# Nanobody replacements against a polysaccharide pyruvyl transferase

A tyrosine on one of the target's helices lies where the starting nanobody's CDR1 and CDR3 loops meet the surface. The target is a polysaccharide pyruvyl transferase family protein from Alteromonadaceae, possibly a single domain of it.

Target sequence: MFYKWAEKQKYAKEKSLIFWWQSKKDPRPNIGDFVAYDLVNRIIAMKGKMITDKLSHDNKLVSVGSVLHFANTGDTIWGTGLNKKMDDKVNRFKQLDVRAVRGPLTREYLMNRGIDVPAVYGDPAILLPYFYPKSLMQKGEAREYIVINHMNDDMSHYEGHEDALVTPMQYPGSFIESIVNSKRVISSSLHGVIIAEAYGIPAVFLDSNSGESMFKYEDYYQGTGRKDIPKVSSVEEGLKIDIPRPPDFTPIARKLYQAFPFDLWGV

Starting nanobody: QLQLVESGGGLVQAGGSMRLSCAASGTLSIYSIGWHRQAPGKQRELVAKIQDGSTYYDDSVKGRFTISRDNTKNTVYLQMNSLKVEDTAVYYCAAVVLGPNIEYYWGQGTQVTVSS

Here is the predicted structure of the unmutated complex.
């Protein structure tokens, strides 16, 4: 009884320090949400800190994902973005401690609400190669392509491509290994695109007509200095196009890492 | 500690070729290594790099420049062909290391001058 109560209090406390979304429908995490927890843990470990060493428990850190709508007044923002799918009225925050946002469209939105936002951009998932280097992955013959679905997709889009399918509902190690052992990625998941590009793998957005807003893709691309978004409407189209190689993310990664709110841990 | 030493620069006629070398020594694990250049009055720009076995090139040098690594000598090379006057710059070897921060380490630079 005390053990179960103590576990519940620990989980609730950690959740209040670092935000990440977890589905109740699937016991496996969505990679684009879990990375918020995993990446923050790895970054603060570089300074000998744990999540529970955070100096204040009144406000949380909101980082990876399109999860800005979960922020409350006084929360710290590092790399998250607006989810345009959500009604604007669900955004109840009045003031935020913003260190970085996914892109300039999220910055514009927050500044129009009277919130100061530095011009520091990037989805923090671009930092994954620094903590999950390609050299630590099992090498195999590179697959010609993989397909990464969105958790809400109509799976009929993927008929005939089942052997190439990689679920976003998994932990980082195996997900990244699938990406780095492929020559191209066709993804209806935003973090499928971001993570592939972070590892230098050409990736194209598959518009699966899932109801997801293009805003988050536009925001991400503009955060990396790009205006043109390669987009396809089928896996077959994604196999035929010439996918632009992603830019060198090193300068963006450096600014984003330097903006990490280490001060929340007294560093 | 990481030390980078460039060699191989100098004067070359337009259309010619030149190879730059960068010898790396030290105890730090290098995440990526490559070449930047800085022409007079311009910003330093990435030319080419090797990152985790993959190569990257700036669009202005694609097809003319080739980066390679000799792991037995811990040396990175930049083969520069079909040189143009616009390639005139100081060329710096640069490595990226993950430590407390993501950090660049720089060589001293070597001058490349392309004459018409």

Every structure and change in binding described here is computed, and none is measured. Each round alters the parent sequence, meaning the best design so far. Residues belong to the nanobody unless marked as the target's.

1. What does Y56A in CDR2 do? It scores below the parent sequence. Y56 rests against target R245, and with alanine there the nanobody cannot be placed reliably. An aromatic ring offers arginine a broad face that a methyl group cannot, which may account for the loss.

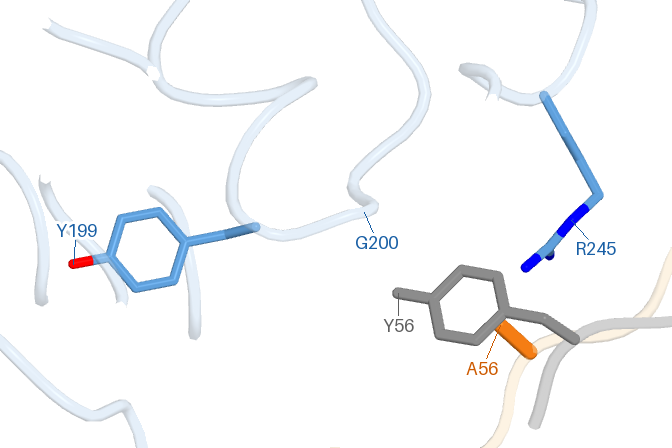
Y56A near target Y199, G200 and R245, with the old side chain gray, the new one orange and target residues blue. These views use one predicted model apiece and draw its polar contacts as dashes; only those that persist from model to model count as bonds in the text.

2. How does P100D in CDR3 fare? Predicted affinity is far higher, and the replacement is carried forward. Proline only grazes target K47 and Y257, whereas aspartate forms a salt bridge with that lysine. Nearby, L98 gains packing against target F131 and Y257. The charge pair probably helps directly, and removing proline's backbone constraint may also let the loop settle.

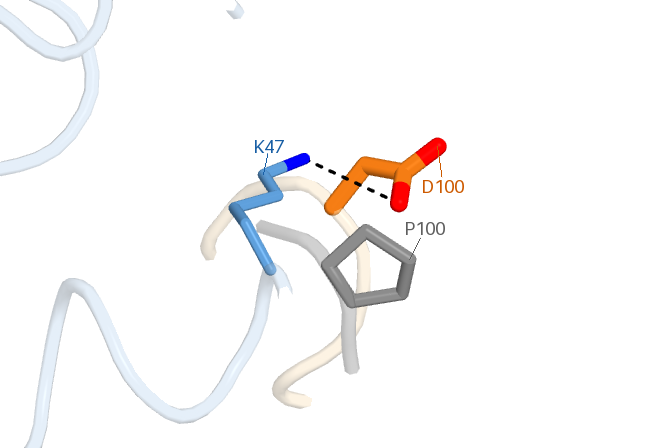
P100D beside target K47.

3. What follows from L98P/N101F in CDR3? The variant scores far below the parent sequence. L98 had nestled among target M46, Y130, F131 and Y257, and N101 had touched target Q258; now no dependable arrangement emerges. Proline could strip away hydrophobic contact and phenylalanine could crowd the loop, but their effects cannot be separated.

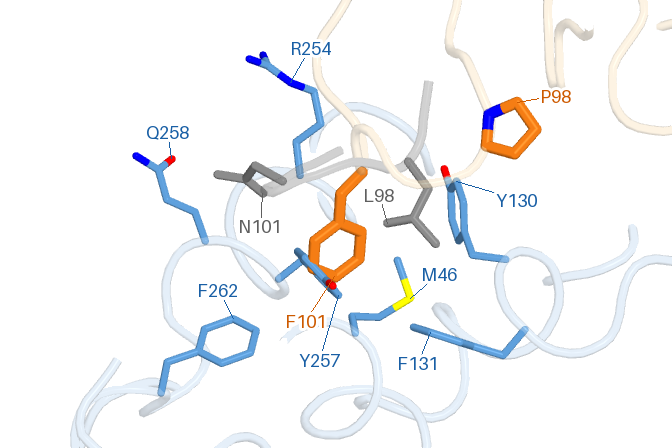
L98P/N101F overlaid on the parent's pose, with target residues including M46, Y130, Y257 and Q258.

4. How does the CDR3 pair G99I/I102V compare? The modelled interface deteriorates sharply, leaving the nanobody's position uncertain. In the parent, G99 skims target M46 and Y257, while I102 lies against target Y130, A253, R254 and Y257 and makes a backbone hydrogen bond to the arginine. Valine may underfill that space, or the loop may need glycine's small size and flexibility.

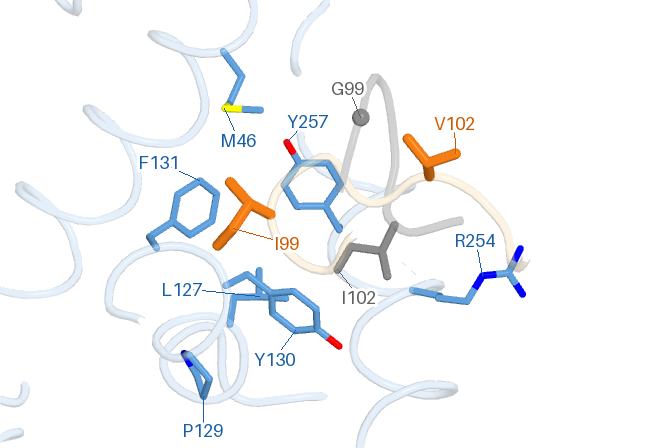
G99I/I102V overlaid on the parent's pose, near target M46, Y130, R254 and Y257.

5. What happens with N101I/Y104E, also in CDR3? Predicted affinity is much lower. N101 had contacted target Q258, and Y104 had leaned on target T250 and R254, but the variant has no trustworthy pose to compare. Glutamate might seem a natural partner for arginine, yet it gives up the ring's packing surface. This pair alone cannot show which replacement does the harm.

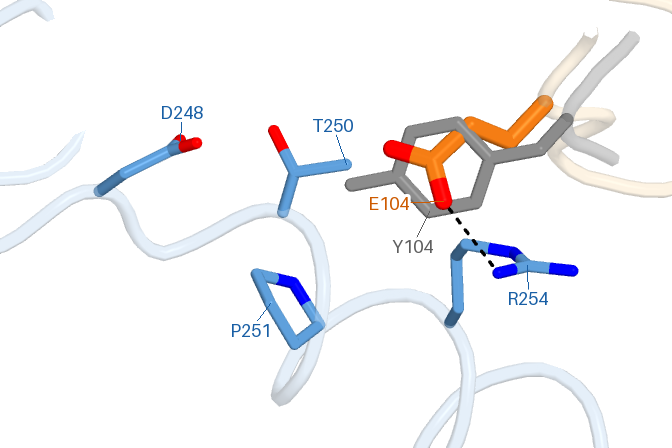
Y104E with target D248, T250, P251 and R254.

6. And if the pair is N101I/E103Q? This scores far below the parent sequence, with no reliable placement on the target. The original contacts look modest: N101 meets target Q258, and its CDR3 neighbor E103 only brushes target R254. They do not explain so large a drop, though altered loop shape or the lost negative charge might.

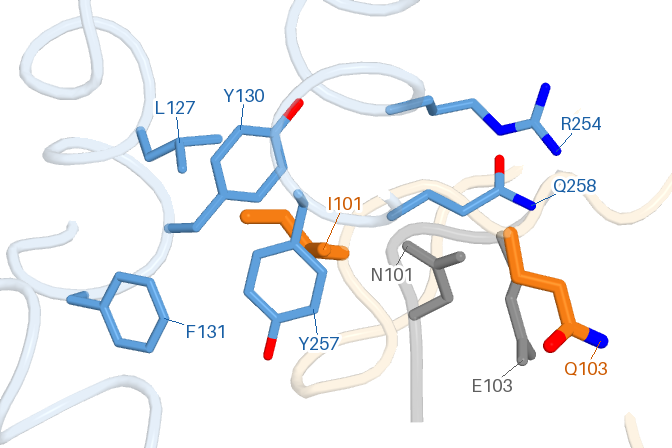
N101I/E103Q overlaid on the parent's pose, near target R254, Y257 and Q258.

7. What does Y104E do alone? Predicted affinity is far lower. Without the tyrosine that lay against target T250 and R254, the complex is no longer modelled with confidence. The ring's broad contact appears more useful here than a negative charge. This replacement could suffice to explain round 5, although that does not make N101I harmless.

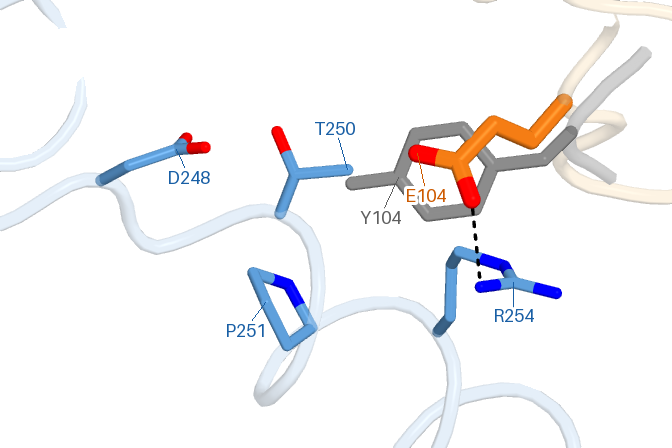
Y104E alone, with target D248, T250, P251 and R254.

8. Where does Y31W/Y104L, spanning CDR1 and CDR3, land? It scores below the parent sequence. W31 keeps the tyrosine's contacts with target P129 and Y130, while L104 retains target R254 but loses target T250. K49 also loses its hydrogen bond to that threonine, V96 its packing there, and L98 its contact with target F131. Leucine may cover the helix less well than a ring, but the bulkier tryptophan could contribute too.

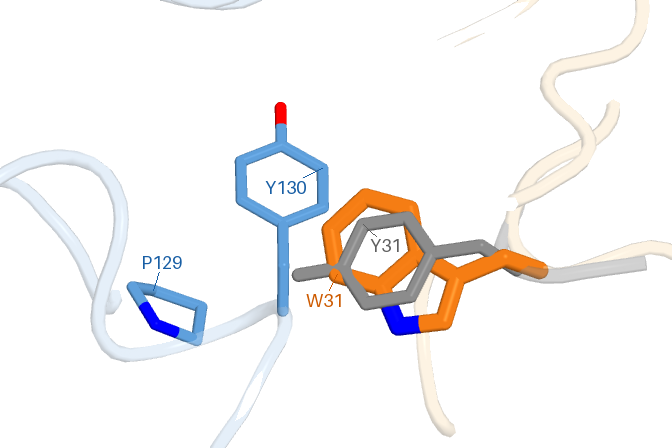
Y31W beside target P129 and Y130.

9. What comes of I102Q/Y104T in CDR3? The modelled interface deteriorates greatly, and the nanobody adopts a different pose. In place of isoleucine's contacts with target Y130, A253, R254 and Y257, Q102 hydrogen-bonds to the backbone of target D242. T104 finds no lasting partner, where tyrosine had target T250 and R254. Together, these polar replacements seem to remove the packing that holds CDR3 on the helices.

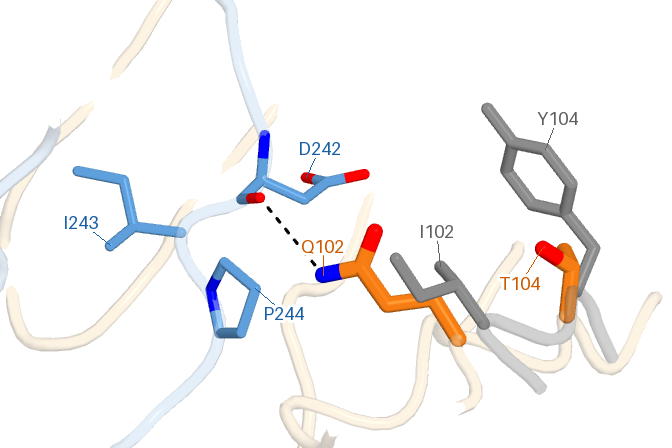
I102Q/Y104T with the parent overlaid on the new pose, near target D242, I243 and P244.

10. What is the effect of Y104F? The variant scores above the parent sequence and takes its place. Phenylalanine preserves packing with target T250 and R254 and adds target Y257. The loop's other contacts shift: V96 moves from target T250 to target Y130, N101 hydrogen-bonds to target Y257, and I102 reaches target F131, while L98 leaves target F131 and Y257. Keeping the ring without its hydroxyl apparently permits a better overall fit.

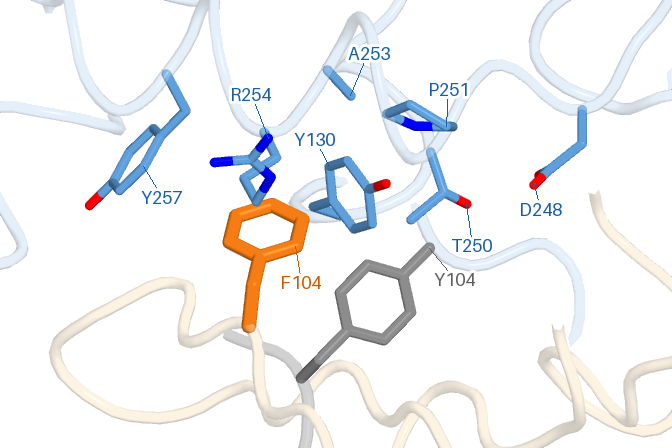
Y104F among target residues including Y130, T250, R254 and Y257.

11. How does N101V fare in this setting? Predicted affinity is much lower. Asparagine both touches and hydrogen-bonds to target Y257. Valine still touches it and also meets target K47, but its side chain cannot make the bond. The loop probably benefits from that polar link or from backbone shapes that asparagine adopts easily, which fits the losses in the earlier pairs containing N101F or N101I.

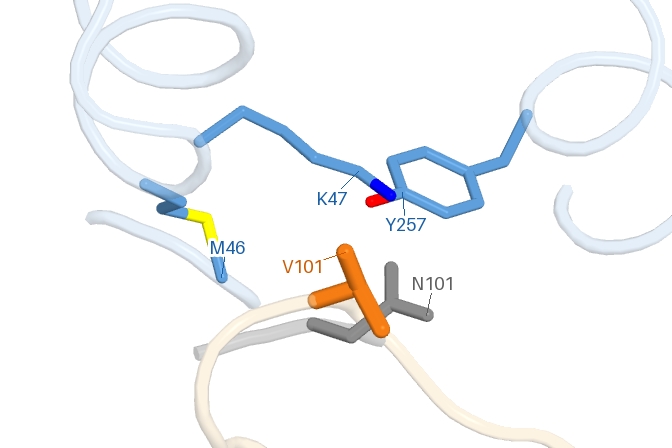
N101V with target M46, K47 and Y257.

12. What about Y31F/L98V, in CDR1 and CDR3? The modelled interface improves, and both replacements enter the parent sequence. F31 sits against target P129 and Y130 as tyrosine did, and V98 keeps leucine's contact with target Y130. Both are slightly smaller, nonpolar side chains suited to these rings, but the unchanged contacts do not explain the gain, and neither can be credited alone.

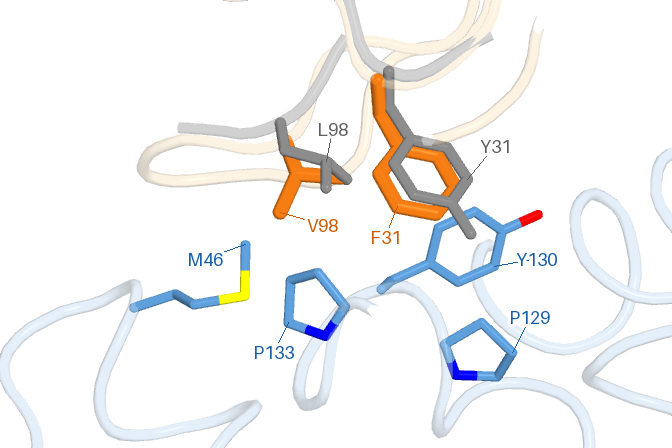
Y31F/L98V with target M46, P129, Y130 and P133.

13. Where does I102L in CDR3 rank? It scores about level with the parent sequence, so isoleucine stays. Leucine keeps the packing with target Y130 and Y257 and the backbone hydrogen bond to the latter, while losing target M46 and F131. Meanwhile, F31 trades target P129 for target P133. A hydrophobic side chain of the same size seems sufficient despite its different branching.

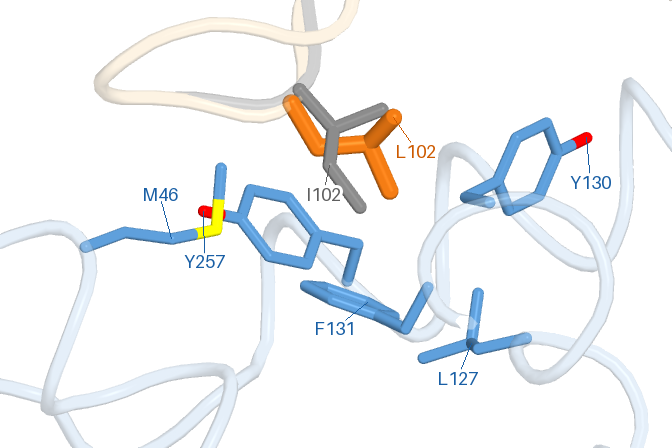
I102L among target M46, L127, Y130, F131 and Y257.

14. What results from G99D/F104E in CDR3? Predicted affinity is far lower, and no convincing pose is found. G99 had only light contact with target M46, whereas F104 lay on target T250 and R254. Losing the ring is a plausible cause given round 7, though aspartate could also strain the loop or repel the adjacent D100.

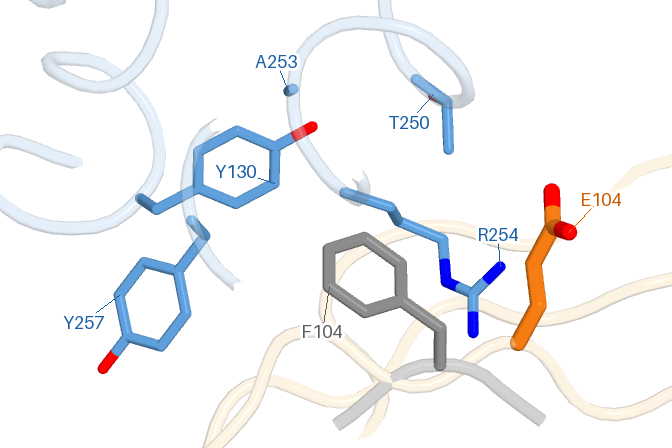
The F104E part of the pair, with target Y130, T250, A253, R254 and Y257.

15. How does F104E behave by itself? It scores far below the parent sequence. Glutamate stays against target R254 and even forms a salt bridge with it, but loses the ring's contact with target T250. V96 also leaves target Y130, and the hydrogen bonds from the D100 backbone to target K47 and from N101 to target Y257 disappear. In exchange, the G99 backbone bonds to target Y257, D100 rests on target K47, and I102 meets target A253. These gains apparently cannot replace the arrangement that the ring supports.

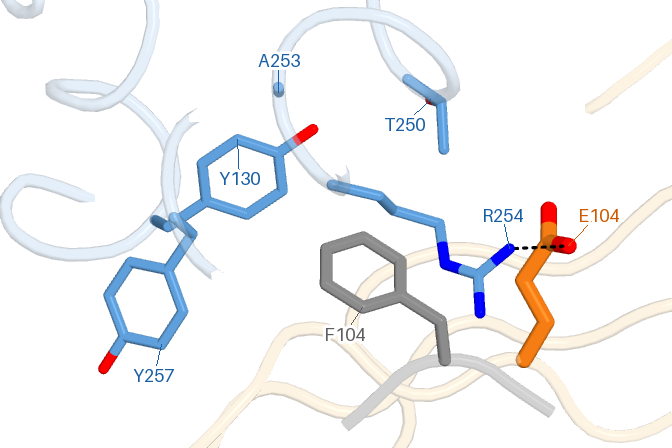
F104E alone, with target Y130, T250, A253, R254 and Y257.

16. What does D52H/V98L, in CDR2 and CDR3, produce? The modelled interface deteriorates severely, with no well-defined placement. D52 had fitted against target P133 and S135, hydrogen-bonding to that serine and to the backbone of target K134 and S135, while V98 had touched target Y130. Leucine served at position 98 in earlier parents, so suspicion falls on the bulkier histidine disrupting this polar network, although it is not tested alone.

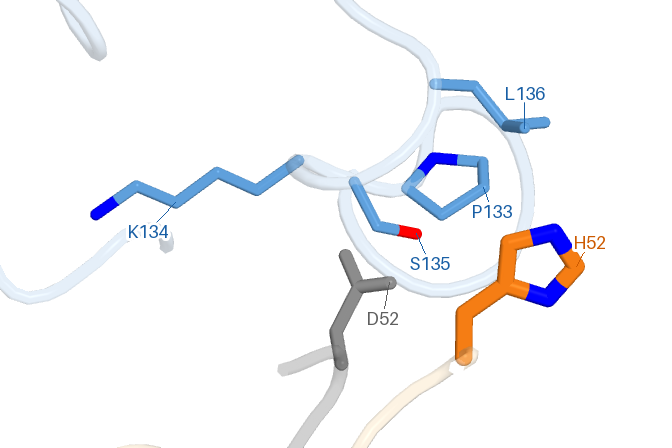
D52H beside target P133, K134, S135 and L136.

The best design overall comes from round 12. It carries Y31F/L98V/P100D/Y104F, scores far above the start, and has a confidently predicted interface.

Final sequence: QLQLVESGGGLVQAGGSMRLSCAASGTLSIFSIGWHRQAPGKQRELVAKIQDGSTYYDDSVKGRFTISRDNTKNTVYLQMNSLKVEDTAVYYCAAVVVGDNIEFYWGQGTQVTVSS

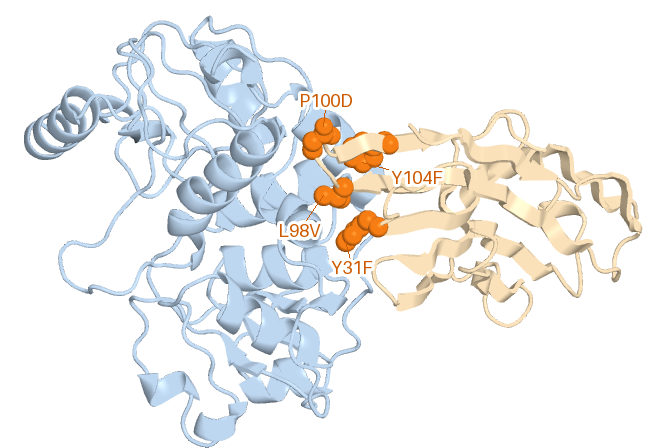
The final complex, with the target pale blue, the nanobody pale orange and side chains that differ from the start as orange spheres.

The predictions favor a binder that covers the helical patch around target Y130 and Y257 with hydrophobic side chains. Isoleucine or leucine suits position 102, supported by V96 and the F31/V98 combination. Position 104 does best with an aromatic ring against target T250 and R254, phenylalanine ranking above tyrosine.

Around this patch, they favor specific polar partners: aspartate at 100 beside target K47, and asparagine at 101 bonding to target Y257. The final model also has D52 and S54 hydrogen-bonding to the target's K134–S135 stretch, and salt bridges from K49 to target D248 and from D59 to target R245, though no round isolates their contributions.

The predictions argue against glutamate at 104, even when it forms a salt bridge, and against valine at 101 or alanine at 56. Proline at 98, larger residues at 99, valine or glutamine at 102 and histidine at 52 also look unfavorable, but that evidence comes only from paired replacements.